The binder covered a patch of a DUF4160 domain-containing protein from Thermodesulfobacteriota, made of a short loop and a neighbouring helical face where hydrophobic side chains lay among lysines and an arginine. The binder was a nanobody of 115 residues.

Target sequence: MTTKKRFQRIYKLELREEDHNPMHVHLSGNDVDVVISLESLKITQGEAPKSLIKKVILWLFEHREELIREWKKWNK

Starting nanobody: QVQLVESGGGLVQAGGSLRLSCAASGFTVSDAHVYWYRQAPGKEREWVAAILAYEGLTEYADSVKGRFTISRDNAKNTVYLQMNSLKPEDTAVYYCYVFDTKSYWGQGTQVTVSA

Every structure here was computed, and every change in binding was predicted rather than measured. Numbering runs sequentially along each chain, without an antibody scheme.

Initially, CDR1 and CDR3 reached the target's loop, Glu39 to Lys42, and its helix around Phe61, while CDR2 lay mainly along target Lys50, Lys54, Ile57 and Leu58. Each mutant was compared with the baseline, the best design up to that point.

## Position 99

Phenylalanine 99, in CDR3, was mutated to leucine. Its ring had packed against target Leu41, Arg64 and Ile68. The target was predicted to find this mutant about as tight a partner, so the baseline stayed. Leucine kept target Leu41 and Arg64 and traded Ile68 for Ser40, although hydrogen bonds from binder Tyr97 and Thr101 disappeared. A smaller hydrophobic group apparently sufficed.

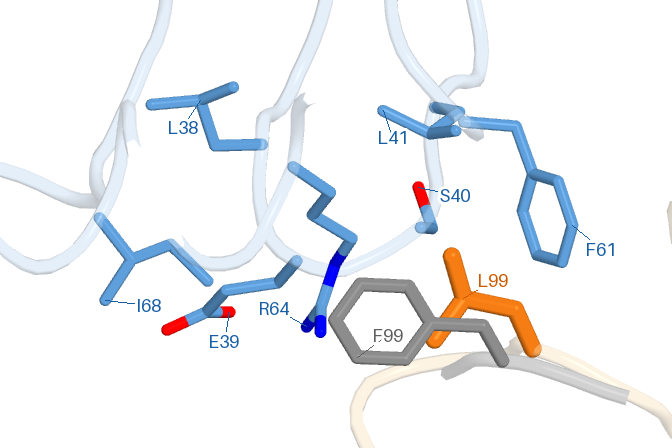
Phenylalanine 99 (gray) to leucine (orange), with target residues including Leu41, Arg64 and Ile68 in blue. Dashes in these pictures mark polar contacts in a single prediction; only those that persist from model to model count as bonds in the text.

## Position 57

Leucine 57 in CDR2, which rested on target Lys50 and Lys54, became lysine. This sequence was predicted to bind more loosely and was dropped. No reliable pose emerged, but a positive charge between two lysines would plausibly be repelled.

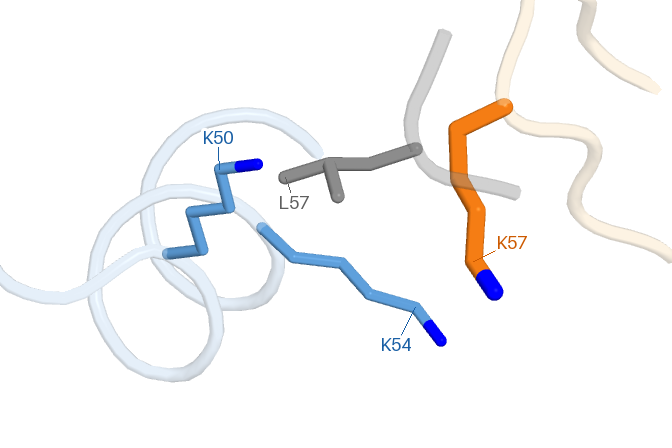
Leucine 57 to lysine, with target Lys50 and Lys54.

## Position 100

Aspartate 100 in CDR3, then only brushing target Glu39, Ser40 and Lys42, was changed to asparagine. Compared with the baseline, the mutant lost predicted affinity and was set aside. It could not be placed with confidence. Removing a negative charge near target Lys42 may have contributed.

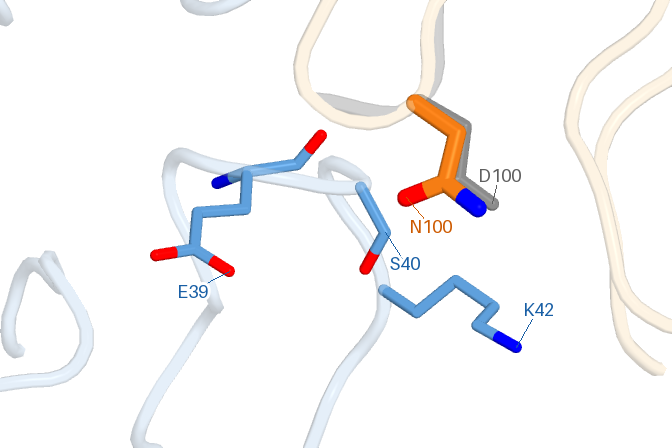
Aspartate 100 to asparagine, with target Glu39, Ser40 and Lys42.

## Position 53

Next came alanine 53 to tyrosine, in CDR2, where the methyl group had scarcely reached target Lys42. The model gave the target a tighter partner, which became the baseline. Tyrosine packed on Lys42 and hydrogen-bonded to the backbone of target Ile43, while binder Tyr54 shifted from Lys42 onto target Ile43 and Ile53. The larger residue probably filled unused space beside the loop.

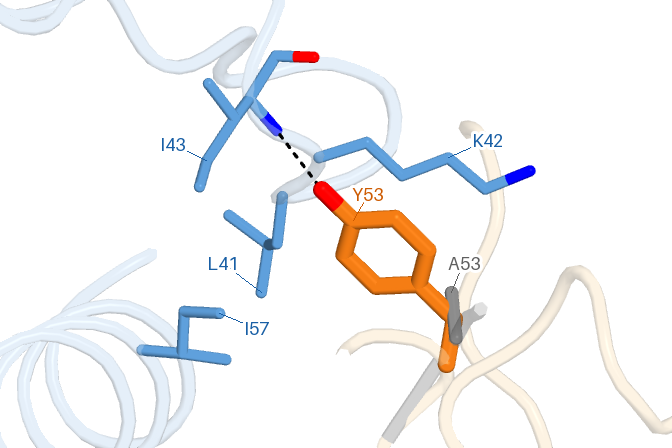
Alanine 53 to tyrosine, with target Leu41, Lys42, Ile43 and Ile57.

## Position 35

Tyrosine 35, a CDR1 residue lying against target Phe61, was mutated to methionine. The sequence was computed to bind more tightly, and methionine was carried forward. It still met Phe61, which binder Tyr37 and Tyr97 left. Binder His33 now reached that ring too and gained a hydrogen bond to the backbone of target Ser40. A slimmer, flexible side chain may have let the histidine settle closer.

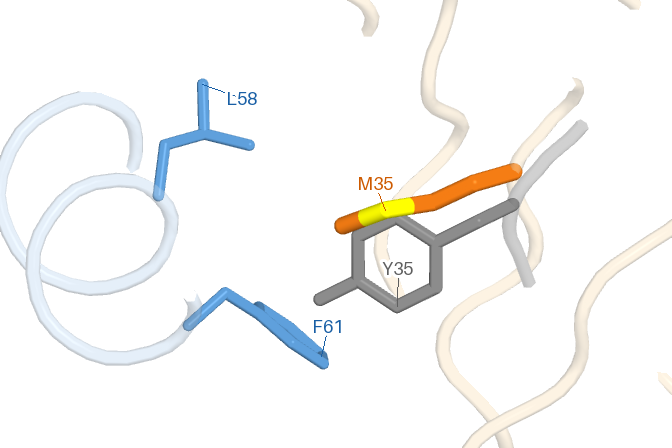
Tyrosine 35 to methionine, with target Leu58 and Phe61.

## Position 100 again

Aspartate 100, by now in a salt bridge with target Lys42, became glutamate. Predicted affinity fell, and aspartate stayed. Glutamate only grazed the lysine, and binder His33 lost its bond to target Ser40. Since the charge was preserved, the extra length probably fitted poorly.

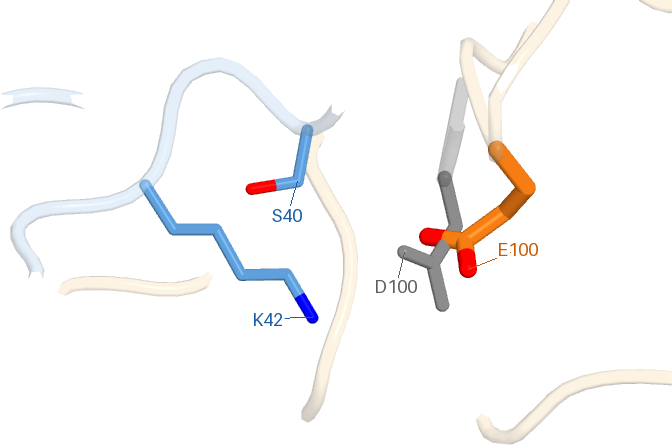
Aspartate 100 to glutamate, with target Ser40 and Lys42.

## Positions 58 and 100

This mutant combined threonine 58 to asparagine, in CDR2, with aspartate 100 to threonine. The old residues had made a backbone hydrogen bond to target Lys54 and the salt bridge to target Lys42, respectively. The target's modelled hold on the binder was about the same, and neither mutation was kept. Both interactions vanished, but new contacts, including framework Trp47 on target Leu58, may have compensated. The salt bridge was evidently dispensable in this combination.

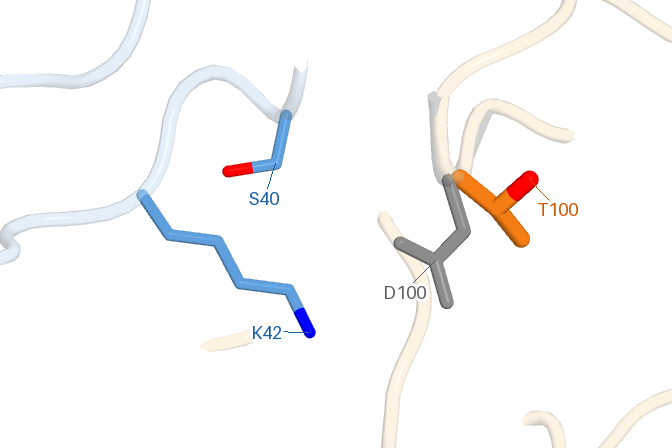
Aspartate 100 to threonine, with target Ser40 and Lys42.

## Positions 33 and 101

Histidine 33 to aspartate, in CDR1, was paired with threonine 101 to asparagine, in CDR3. The histidine had bonded to the backbone of target Ser40 and Leu41 and packed on Leu41, Ile57 and Phe61; the threonine had only skimmed the target. Predicted binding was far looser, and the pair was discarded. Asp33 retained only target Phe61, and binder Asp100 lost its salt bridge, though Asn101 made a backbone bond to target Glu39. I suspect the carboxylate among hydrophobic residues, but neither mutation was tested alone.

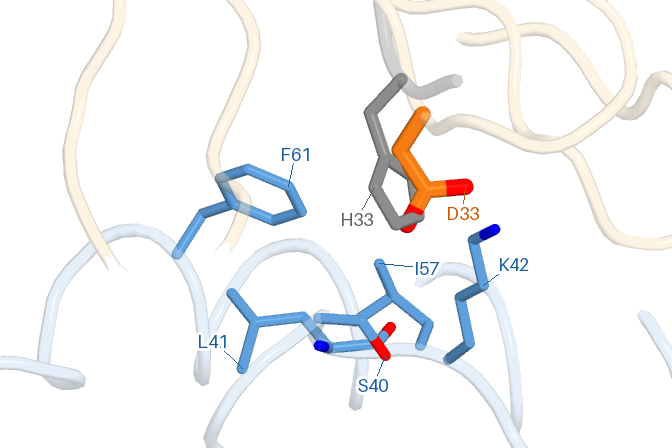
Histidine 33 to aspartate, with target Ser40, Leu41, Ile57 and Phe61.

## Positions 53 and 101

Tyrosine 53 to glutamine came with threonine 101 to glycine. The tyrosine had engaged target Lys42 and Ile43, whereas the threonine hardly touched Glu39, Ser40 and Arg64. Computed affinity changed little, so the baseline stood. Glutamine still packed on Lys42 but lacked the bond to Ile43, glycine remained peripheral, and binder Asp100 lost its salt bridge. A long polar side chain seemed able to stand in for tyrosine, at least in this pairing.

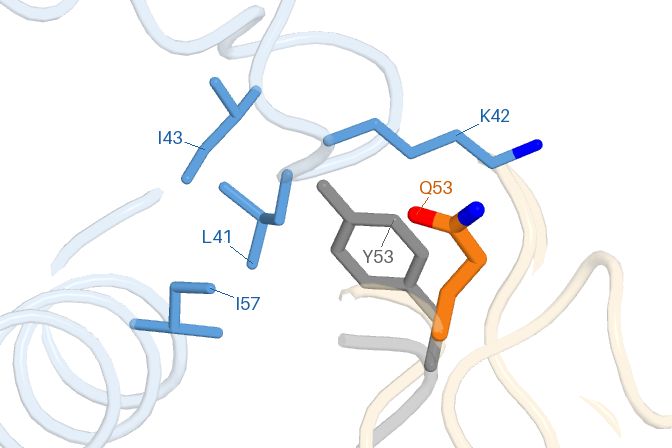
Tyrosine 53 to glutamine, with target Leu41, Lys42, Ile43 and Ile57.

## Positions 33 and 99

Histidine 33 to tryptophan was combined with phenylalanine 99 to glutamate. Both original rings had packed on target Leu41 and Phe61. The target was predicted to find this a much looser partner, and it went no further. With no dependable pose, the cause stayed uncertain. Tryptophan may have crowded the site, or glutamate may have brought charge onto a hydrophobic patch near target Glu39.

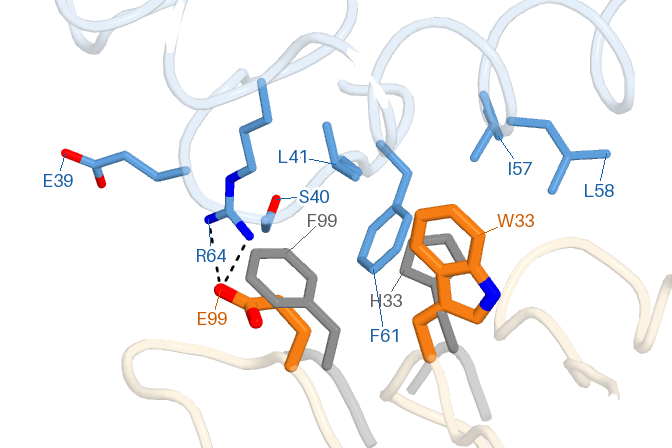
Histidine 33 to tryptophan and phenylalanine 99 to glutamate, with target Glu39, Leu41, Phe61 and Arg64.

## Position 55

Glutamate 55 in CDR2, which packed and formed a salt bridge with target Lys50, became tryptophan. The sequence bound more loosely in the model and was not retained. Tryptophan packed on the lysine without pairing its charge. Binder His33 also lost target Ser40 and Ile57, and binder Tyr53 its hydrogen bond, suggesting that the bulky ring disturbed the wider fit.

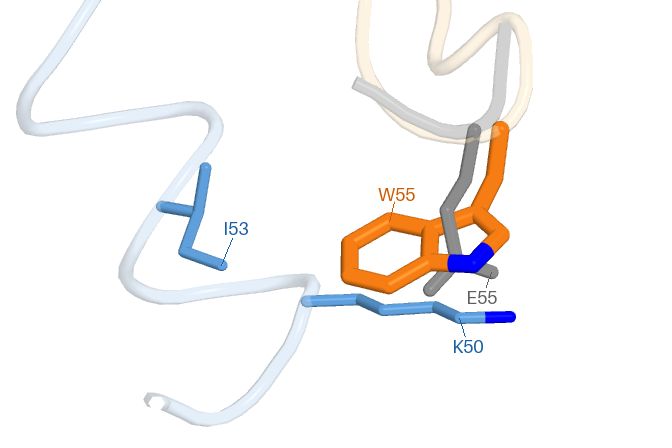
Glutamate 55 to tryptophan, with target Lys50 and Ile53.

## Position 31

Aspartate 31 in CDR1, linked to target Lys42 by a backbone hydrogen bond, was mutated to threonine. Predicted affinity was essentially level with the baseline, which remained. The bond survived, as one would expect if it depended little on the side chain.

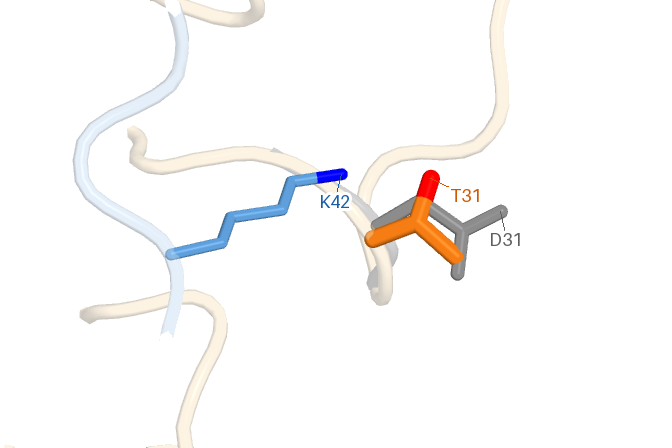
Aspartate 31 to threonine, with target Lys42.

## Position 54

Tyrosine 54 in CDR2, packed against target Ile43 and Ile53, was shortened to serine. The target was expected to hold this mutant about as tightly, and the baseline was unchanged. Serine made no lasting contact, while binder Trp47 and Tyr97 picked up target Leu58 and Phe61. The ring apparently offered little net benefit.

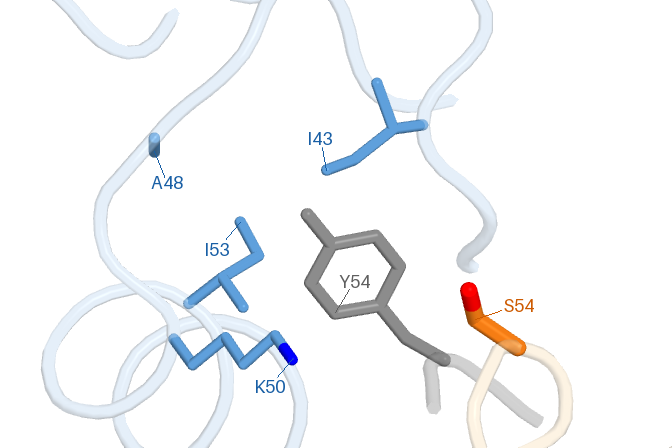
Tyrosine 54 to serine, with target Ile43, Lys50 and Ile53.

## Another residue at position 100

Aspartate 100, the salt-bridge partner of target Lys42, was changed to valine. This sequence was predicted to bind far more loosely and was dropped. Valine found no steady contact, binder His33 lost its bond to target Ser40, and binder Phe99 left target Leu41. Since similarly shaped threonine had been tolerated in a double mutant, losing polarity may have mattered beyond losing charge.

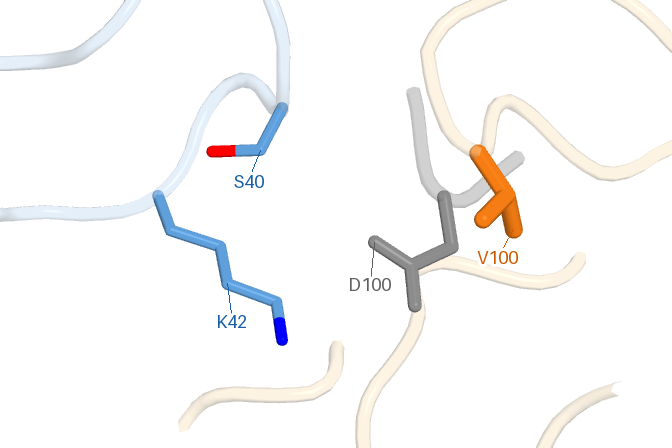
Aspartate 100 to valine, with target Ser40 and Lys42.

## Positions 31 and 54

Aspartate 31 to threonine and tyrosine 54 to serine were now made together, at the backbone bond to target Lys42 and the packing on target Ile43 and Ile53. The mutant gained predicted affinity and became the baseline, although each mutation alone had been about neutral.

Thr31 kept the bond, and Ser54 had no stable contact. Binder Tyr53 reached target Ile57, binder Trp47 met target Leu58, and binder Glu55 exchanged its salt bridge with target Lys50 for a backbone hydrogen bond. CDR2 seemed to have resettled, but the contacts did not explain why both mutations were needed.

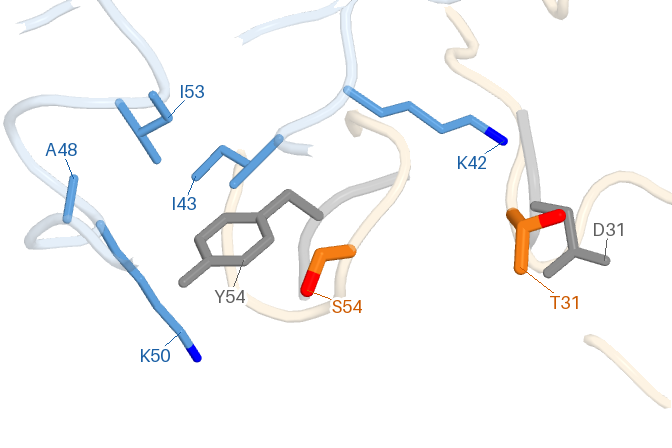
Tyrosine 54 to serine and aspartate 31 to threonine, with target Lys42, Ile43 and Ile53.

## Position 53 revisited

Tyrosine 53, now touching target Lys42 and Ile57 and bonded to Ile43, was returned to alanine. The prediction was a looser partner for the target, so tyrosine stayed. Alanine kept only Lys42, and binder Glu55 lost its backbone bond. This supported the idea that the position needed a side chain with reach.

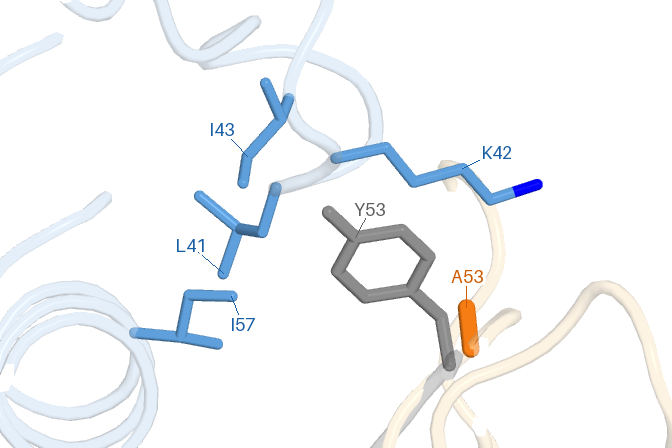
Tyrosine 53 to alanine, with target Lys42, Ile43 and Ile57.

## Positions 35 and 55

Methionine 35 to tyrosine was joined by glutamate 55 to tyrosine. The methionine had packed on target Phe61, and the glutamate had made a backbone bond to target Lys50. Modelled binding was much looser, and both were rejected. No trustworthy pose was found. Aromatic residues had been less favorable at each position before, so both could have contributed.

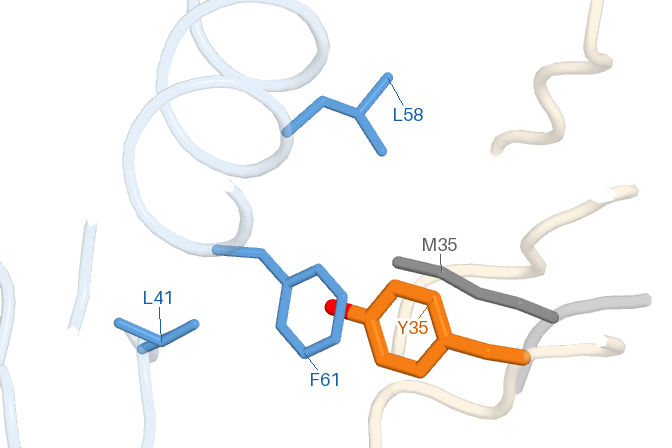
Methionine 35 to tyrosine, with target Leu41, Leu58 and Phe61.

## Position 57 again

Leucine 57, by then lying on target Lys50 and Ile53, was mutated to valine. The binder showed a predicted loss of affinity, and leucine was kept. Valine touched target Lys50 and Lys54 but missed Ile53, and binder Thr101 left target Ser40. The shorter side chain probably covered the helix less well.

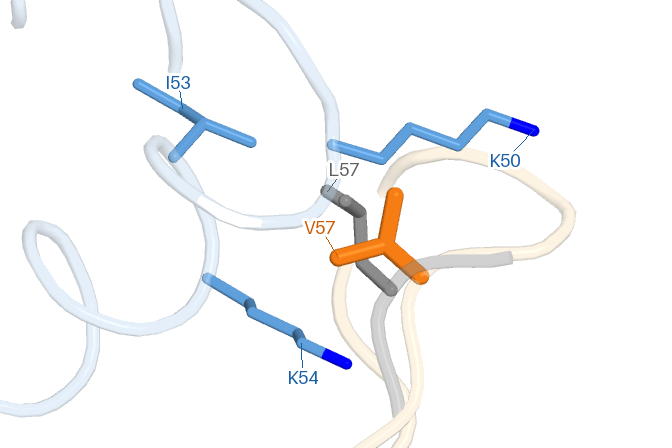
Leucine 57 to valine, with target Lys50, Ile53 and Lys54.

## What the target wanted

The best design carried aspartate 31 to threonine, tyrosine 35 to methionine, alanine 53 to tyrosine and tyrosine 54 to serine. It was predicted to bind far better than the starting nanobody, with moderate confidence in the modelled interface.

Final nanobody: QVQLVESGGGLVQAGGSLRLSCAASGFTVSTAHVMWYRQAPGKEREWVAAILYSEGLTEYADSVKGRFTISRDNAKNTVYLQMNSLKPEDTAVYYCYVFDTKSYWGQGTQVTVSA

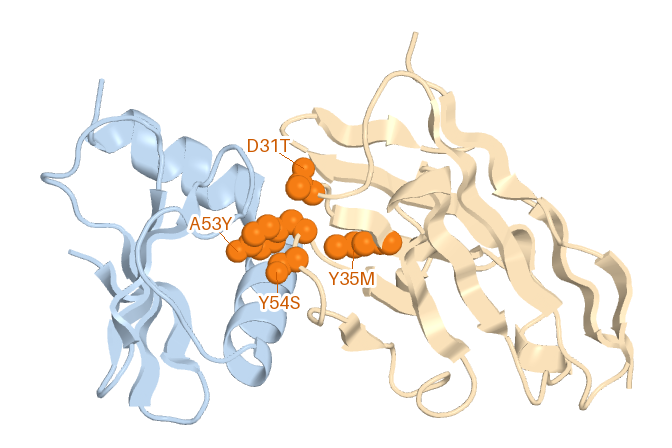
The final complex, with the target in pale blue, the binder in pale orange and the mutated side chains as orange spheres.

Around target Leu41, Ile57 and Phe61, the predictions favored binder His33, which combined packing with hydrogen bonds to the loop backbone, although its replacements were tested only in pairs. Beside it they favored flexible methionine over tyrosine at 35, and accepted either phenylalanine or leucine at 99.

Near target Lys42, they favored a long side chain at binder position 53, with tyrosine the best supported, and short, acidic aspartate at 100. Threonine 31 and serine 54 helped only together. Along the helix, they favored keeping binder Leu57 and Glu55 by target Lys50, while the unmutated Leu52 and Glu59 held target Lys54, Ile57 and Leu58.

The predictions argued against alanine at 53, a bulky aromatic at 55, lysine or valine at 57, and asparagine, glutamate or especially valine at 100. They also suggested, less directly, keeping acidic side chains out of 33 and 99, where the binder met the target's hydrophobic patch.